The target is a ubiquitin-like domain-containing protein from Rotaria.

Target sequence: MRDFLQKKNMNDDVYRYHMKVQIEYASDIHQIIIMSHQSICVRDLQMKLYELFSVPPNGQRLVYKGIDLHCYPNATLESLSFKNNSLIRFVGVRFQEYR

Starting minibinder: NVSRDDVRRFRDALVAEFARRGYELVEVNRFGPNVETLDLRDPSEPPDPDNLVTVVILVEGDRLLAQVFEGPGRPVVEVFEAQ

The structures and binding effects described here are model predictions, so experiments might tell a different story.

## Mutant 1: L14I

The first swap, L14I, changed a leucine in the binder's first helix that rested against the target's L5. Predicted affinity stayed about the same, and the starting design remained the parent sequence. Isoleucine also reached L5, which suggests that either hydrophobic shape can cover it.

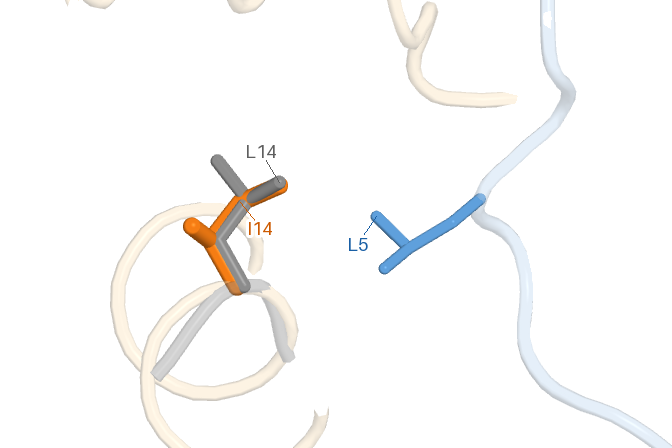
The L14I swap beside target L5, with the old side chain in gray, the new one in orange and the target in blue. Dashes in these pictures mark polar contacts in a single prediction; the description keeps to bonds found in a majority of the models.

## Mutant 2: P72A

P72A replaced a binder loop proline that touched the target's N84. This mutant was predicted to bind more tightly and became the parent sequence. Alanine kept that contact and added target M19 and K83, perhaps because losing the rigid ring let the loop settle closer.

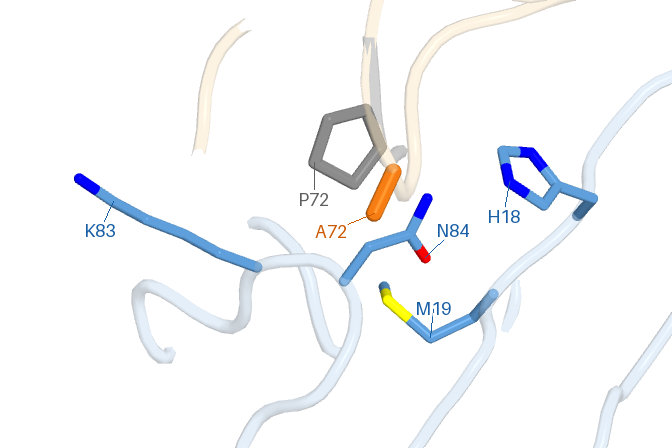
P72A with target H18, M19, K83 and N84.

## Mutant 3: E81Y

In the binder's fifth strand, E81 formed a salt bridge with target K8 and a backbone hydrogen bond with target Q6. With E81Y, the design ranked far worse. No reliable model of the complex emerged, so the cause is uncertain, though a neutral tyrosine could not have kept the charge pairing.

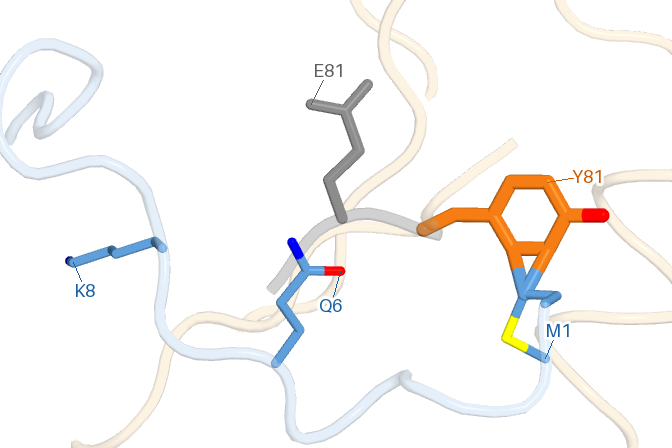
E81Y with target M1, Q6 and K8.

## Mutant 4: F31L

F31L removed an aromatic ring from the binder's first strand, where it lay across the target's K20, Q31, I32 and I33. Predicted affinity decreased sharply. The binder could no longer be placed with confidence, possibly because leucine was too small to cover this broad patch.

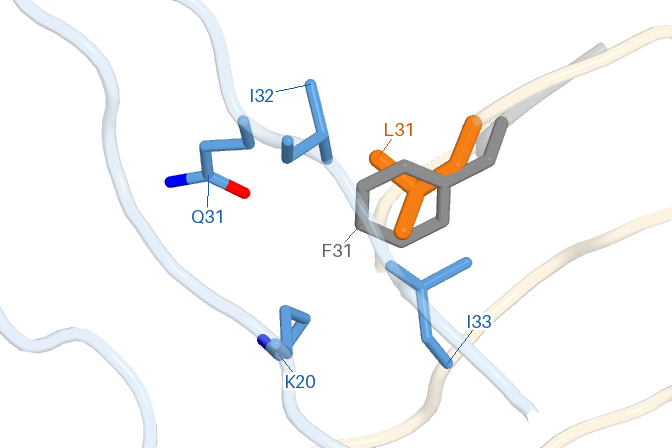
F31L with target K20, Q31, I32 and I33.

## Mutant 5: G71L

G71L put a side chain on a binder loop glycine that only grazed the target's H18. The swap was predicted to be tolerated but brought no gain, so it was not kept. Leucine hardly reached that histidine either, and its bulk apparently went unused.

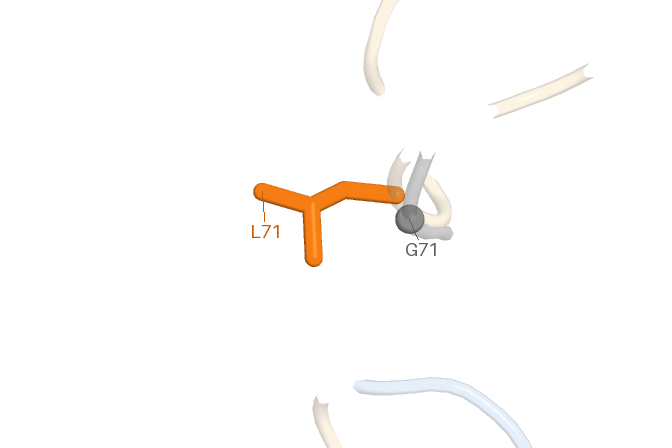
G71L, with no target residue near enough to be drawn.

## Mutant 6: Q67R

The binder's Q67, in the fourth strand, leaned on target V14 and Y15 and hydrogen-bonded to the latter's backbone. Swapping it for arginine, Q67R, was predicted to be advantageous, and the change joined the parent sequence. Arginine kept the Y15 interactions and traded V14 for a salt bridge with target D13. Pairing with that acidic side chain plausibly supplied the gain.

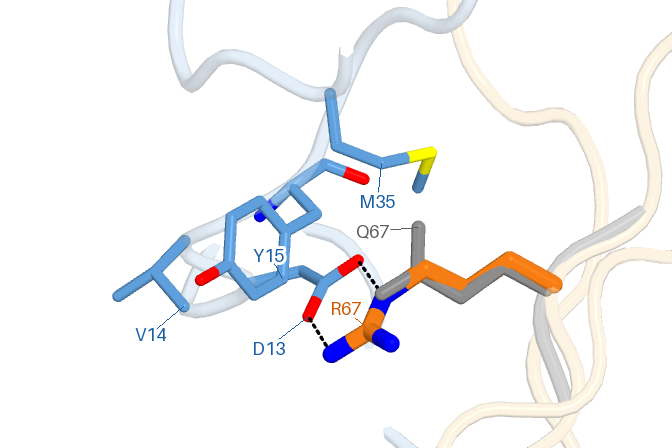
Q67R with target D13, V14, Y15 and M35.

## Mutant 7: N29Q

N29Q lengthened an amide side chain in the binder's first strand that hydrogen-bonded to the target's K20. Predicted affinity increased, and the swap was carried forward. Glutamine retained the bond, lay against the lysine and formed a new hydrogen bond with target Q31. The extra methylene probably gave the same polar group a more useful reach.

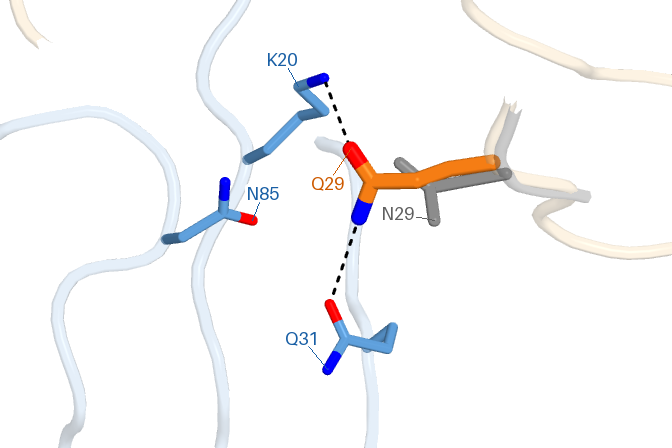
N29Q with target K20, Q31 and N85.

## Mutant 8: F69H

F69H put a smaller, polar ring in the binder's fourth strand, where phenylalanine had nestled among target R16, Y17, H18 and M35. The mutant was predicted to bind more weakly. Histidine still touched Y17 and H18, and even hydrogen-bonded to H18, but lost R16 and M35. The new bond seemingly did not repay the lost packing.

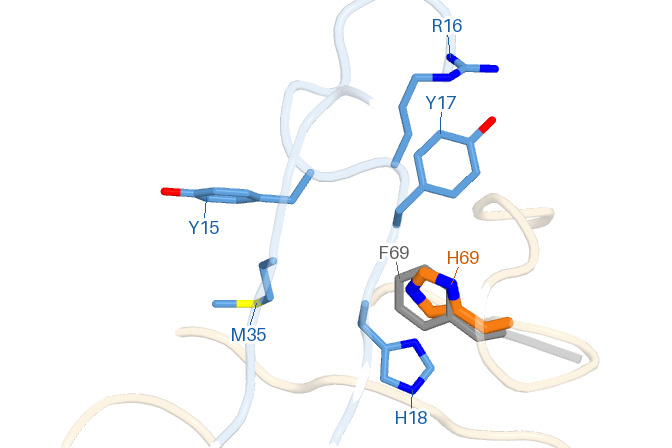
F69H with target Y15, R16, Y17, H18 and M35.

## Mutant 9: V77I

V77I slightly enlarged a valine in the binder's fifth strand that just brushed target M10. The ranking was essentially unchanged, and valine stayed. Isoleucine's contact was equally marginal, so the added carbon likely had little to work with.

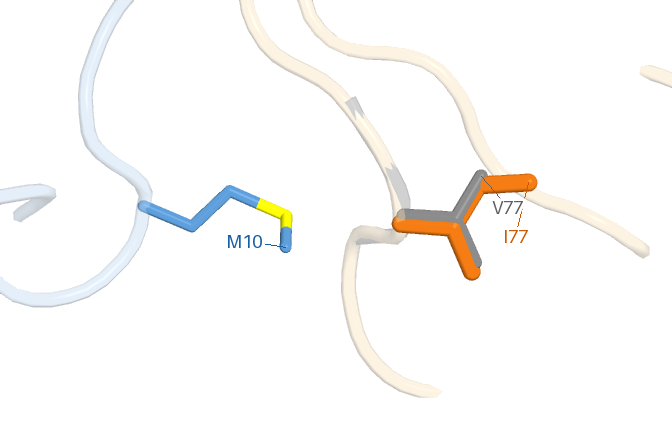
V77I with target M10.

## Mutant 10: R67H

R67H replaced the binder's new arginine, which lay against target Y15 and paired with target D13. Predicted affinity held about level, and the parent sequence kept arginine. Histidine gave up the salt bridge but hydrogen-bonded to the Y15 backbone and touched both Y15 and M35 of the target. Arginine and histidine may therefore offer comparable ways to supplement the Y15 contact, one through charge and the other through packing.

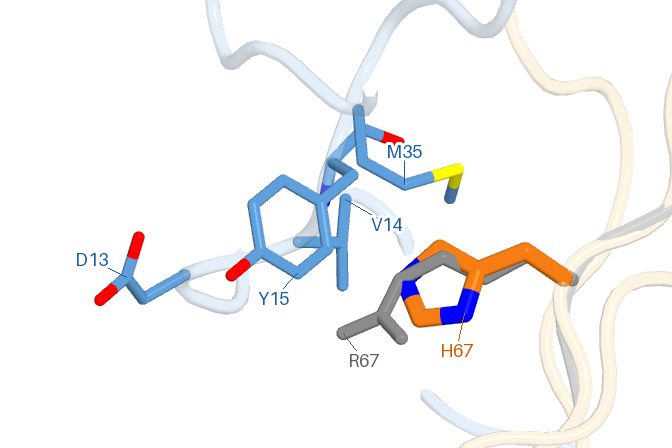
R67H with target D13, V14, Y15 and M35.

## Mutant 11: A72N

A72N introduced an amide at the binder's loop alanine, then in contact with target M19 and N84. It ranked worse than the parent sequence. Yet asparagine kept both neighbors, touched target K83 and hydrogen-bonded to the target backbone at K20 and K83, so the contacts do not explain the drop. Since alanine also beat proline, this spot may simply prefer a small side chain.

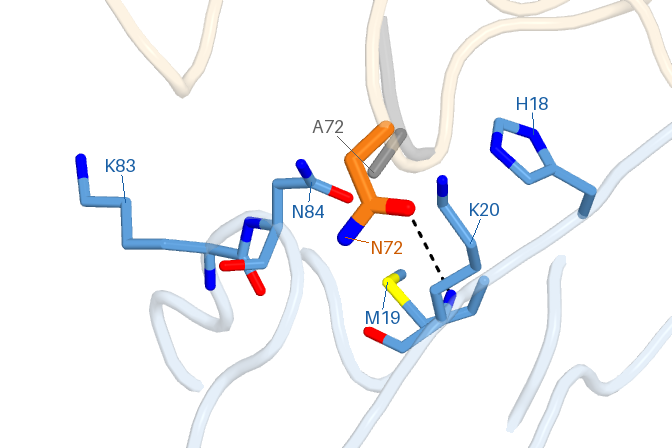
A72N with target H18, M19, K20, K83 and N84.

## Mutant 12: V56F

In the binder's third strand, V56 fitted against the target's H18, I33 and M35. Enlarging it with V56F was predicted to be severely damaging. Phenylalanine missed M35, and other contacts went too, including binder F31 with target I32 and the salt bridge from binder D50 to target K83. The ring was probably too large for the space and displaced its surroundings.

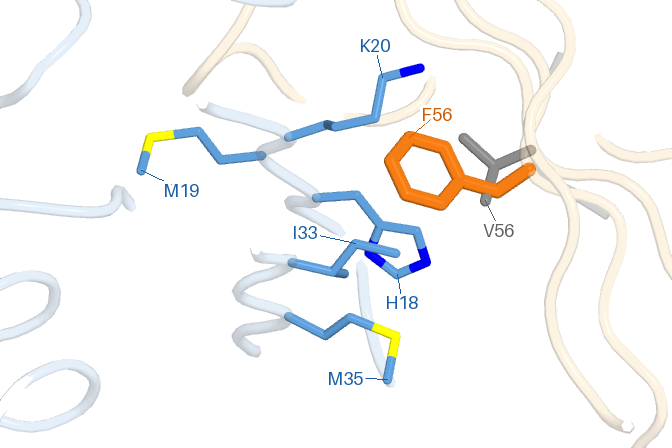
V56F with target H18, M19, K20, I33 and M35.

## Mutant 13: T37Y

T37Y changed a threonine in the binder's second strand that touched and hydrogen-bonded to target K20. The result was predicted to bind much more weakly. Tyrosine spread over target H18, K20 and I33 without the hydrogen bond, while binder V56 lost target I33 and binder F31 lost target I32. It likely crowded its own neighbors.

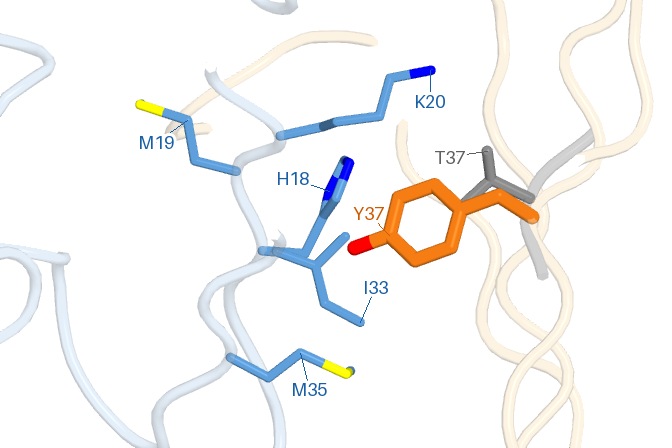
T37Y with target H18, M19, K20, I33 and M35.

## Mutant 14: G73D

G73D added an acidic side chain to a binder loop glycine whose backbone hydrogen-bonded to that of target H18. The mutant ranked alongside the parent sequence and was not adopted. Aspartate preserved that bond, touched the target's M19, S39, I40 and E78, and hydrogen-bonded to S39 and the I40 backbone. The cost of setting a negative charge beside a glutamate may have offset these gains.

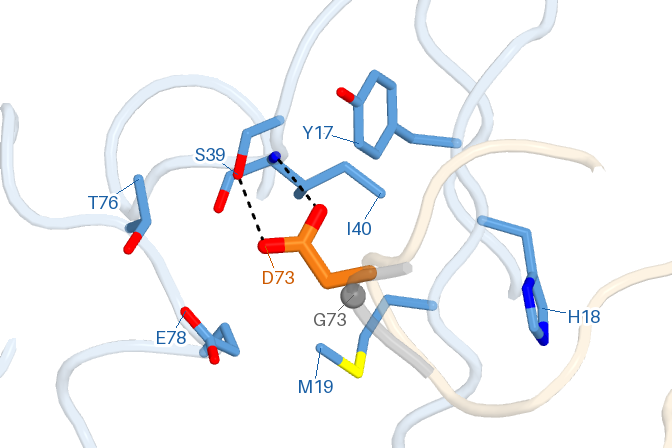
G73D with target residues including H18, M19, S39, I40 and E78.

## Mutant 15: V77E

V77E placed a charge at the binder valine that skimmed target M10. It made no appreciable difference to predicted affinity, and valine again stayed. Glutamate scarcely met the methionine, and together with the isoleucine result this suggests that the side chain here contributes little.

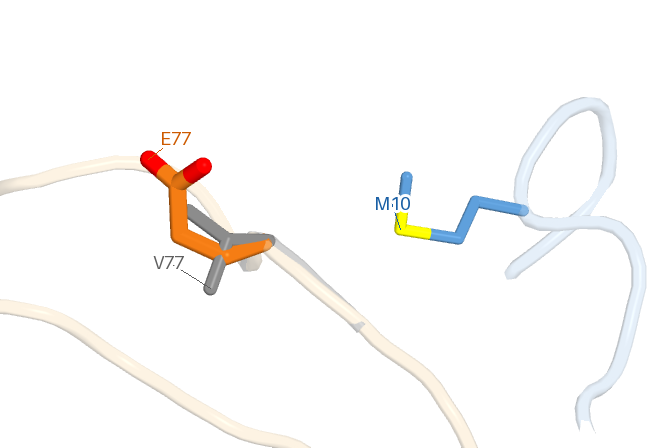
V77E with target M10.

## Mutant 16: P75L

P75L exchanged a binder loop proline that sat against the target's Y17. Predicted affinity decreased steeply. Leucine still touched Y17, but contacts shifted elsewhere: binder L58, F69 and A72 lost target Y15, M35 and M19, respectively. Proline may have held the loop in a shape that kept the wider interface aligned.

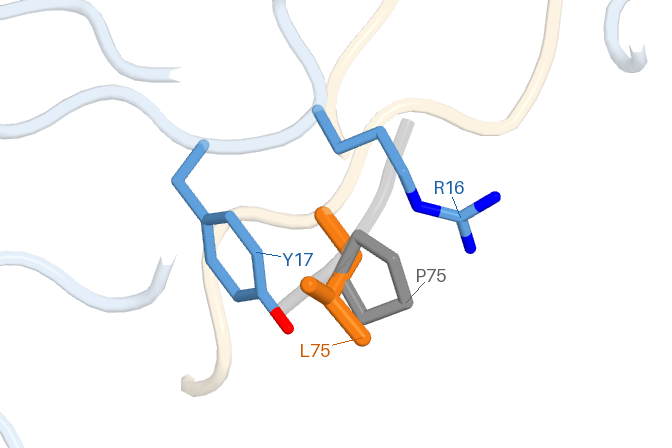
P75L with target R16 and Y17.

## Mutant 17: F69L

F69L substituted a branched hydrophobic side chain for the binder ring that spanned target R16, Y17, H18 and M35. This mutant ranked far below the parent sequence. Leucine reached only H18, and the binder's T54, V56 and L58 lost contacts as well. Given the milder penalty for histidine, a flat ring appears to matter more here than hydrophobicity alone.

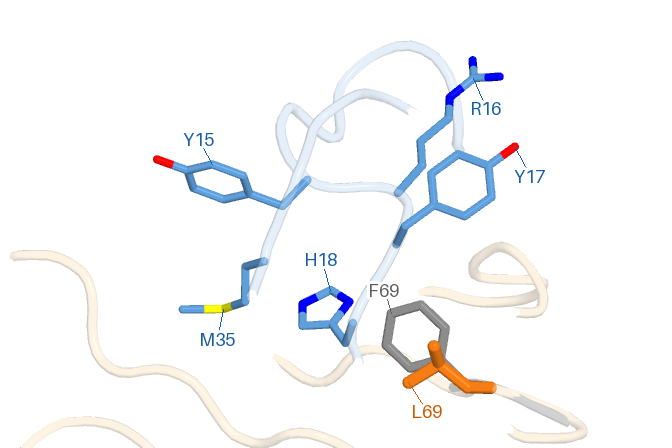
F69L with target Y15, R16, Y17, H18 and M35.

## The final design

The best design carried P72A, Q67R and N29Q. It ranked far better than the starting minibinder, and its interface was predicted with confidence.

Final sequence: NVSRDDVRRFRDALVAEFARRGYELVEVQRFGPNVETLDLRDPSEPPDPDNLVTVVILVEGDRLLARVFEGAGRPVVEVFEAQ

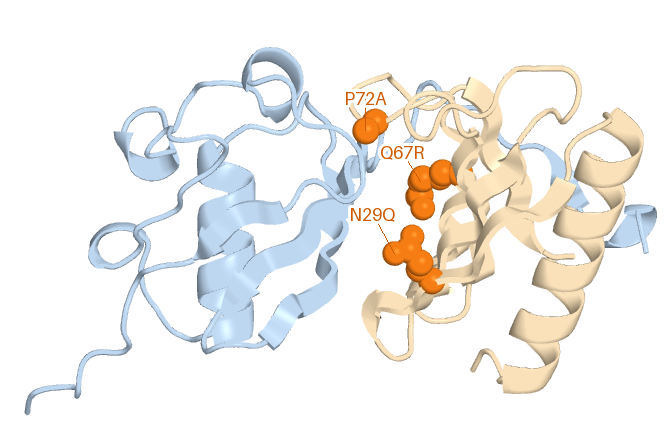
The final complex, with the target in pale blue, the binder in pale orange and the side chains changed by P72A, Q67R and N29Q as orange spheres.

## What this target wants from a binder

The predictions favor an interface built around aromatic rings at binder positions 31 and 69, the first covering target K20 and Q31 through I33, the second target R16 through H18 and M35. Phenylalanine did best at both. Near them, compact side chains are preferred, with binder V56 against the target's hydrophobic surface and binder T37 hydrogen-bonded to target K20.

Around that core, the models favor polar groups that reach a partner: binder Q29 for target K20 and Q31, binder E81 for target K8, and arginine or histidine at binder position 67 beside target Y15. The binder's loop did best with a small alanine at 72 and proline at 75. In the final model, this loop and the stretch after it also form backbone hydrogen bonds with the target, while the first helix covers target L5 with mostly hydrophobic side chains.

The predictions argue against adding bulky rings at binder positions 37 and 56, removing the rings at 31 and 69, and giving up the proline at 75 or the charge at 81. Swaps at 14, 71, 73 and 77 offered little, and extra hydrogen bonds alone were no guarantee of higher predicted affinity.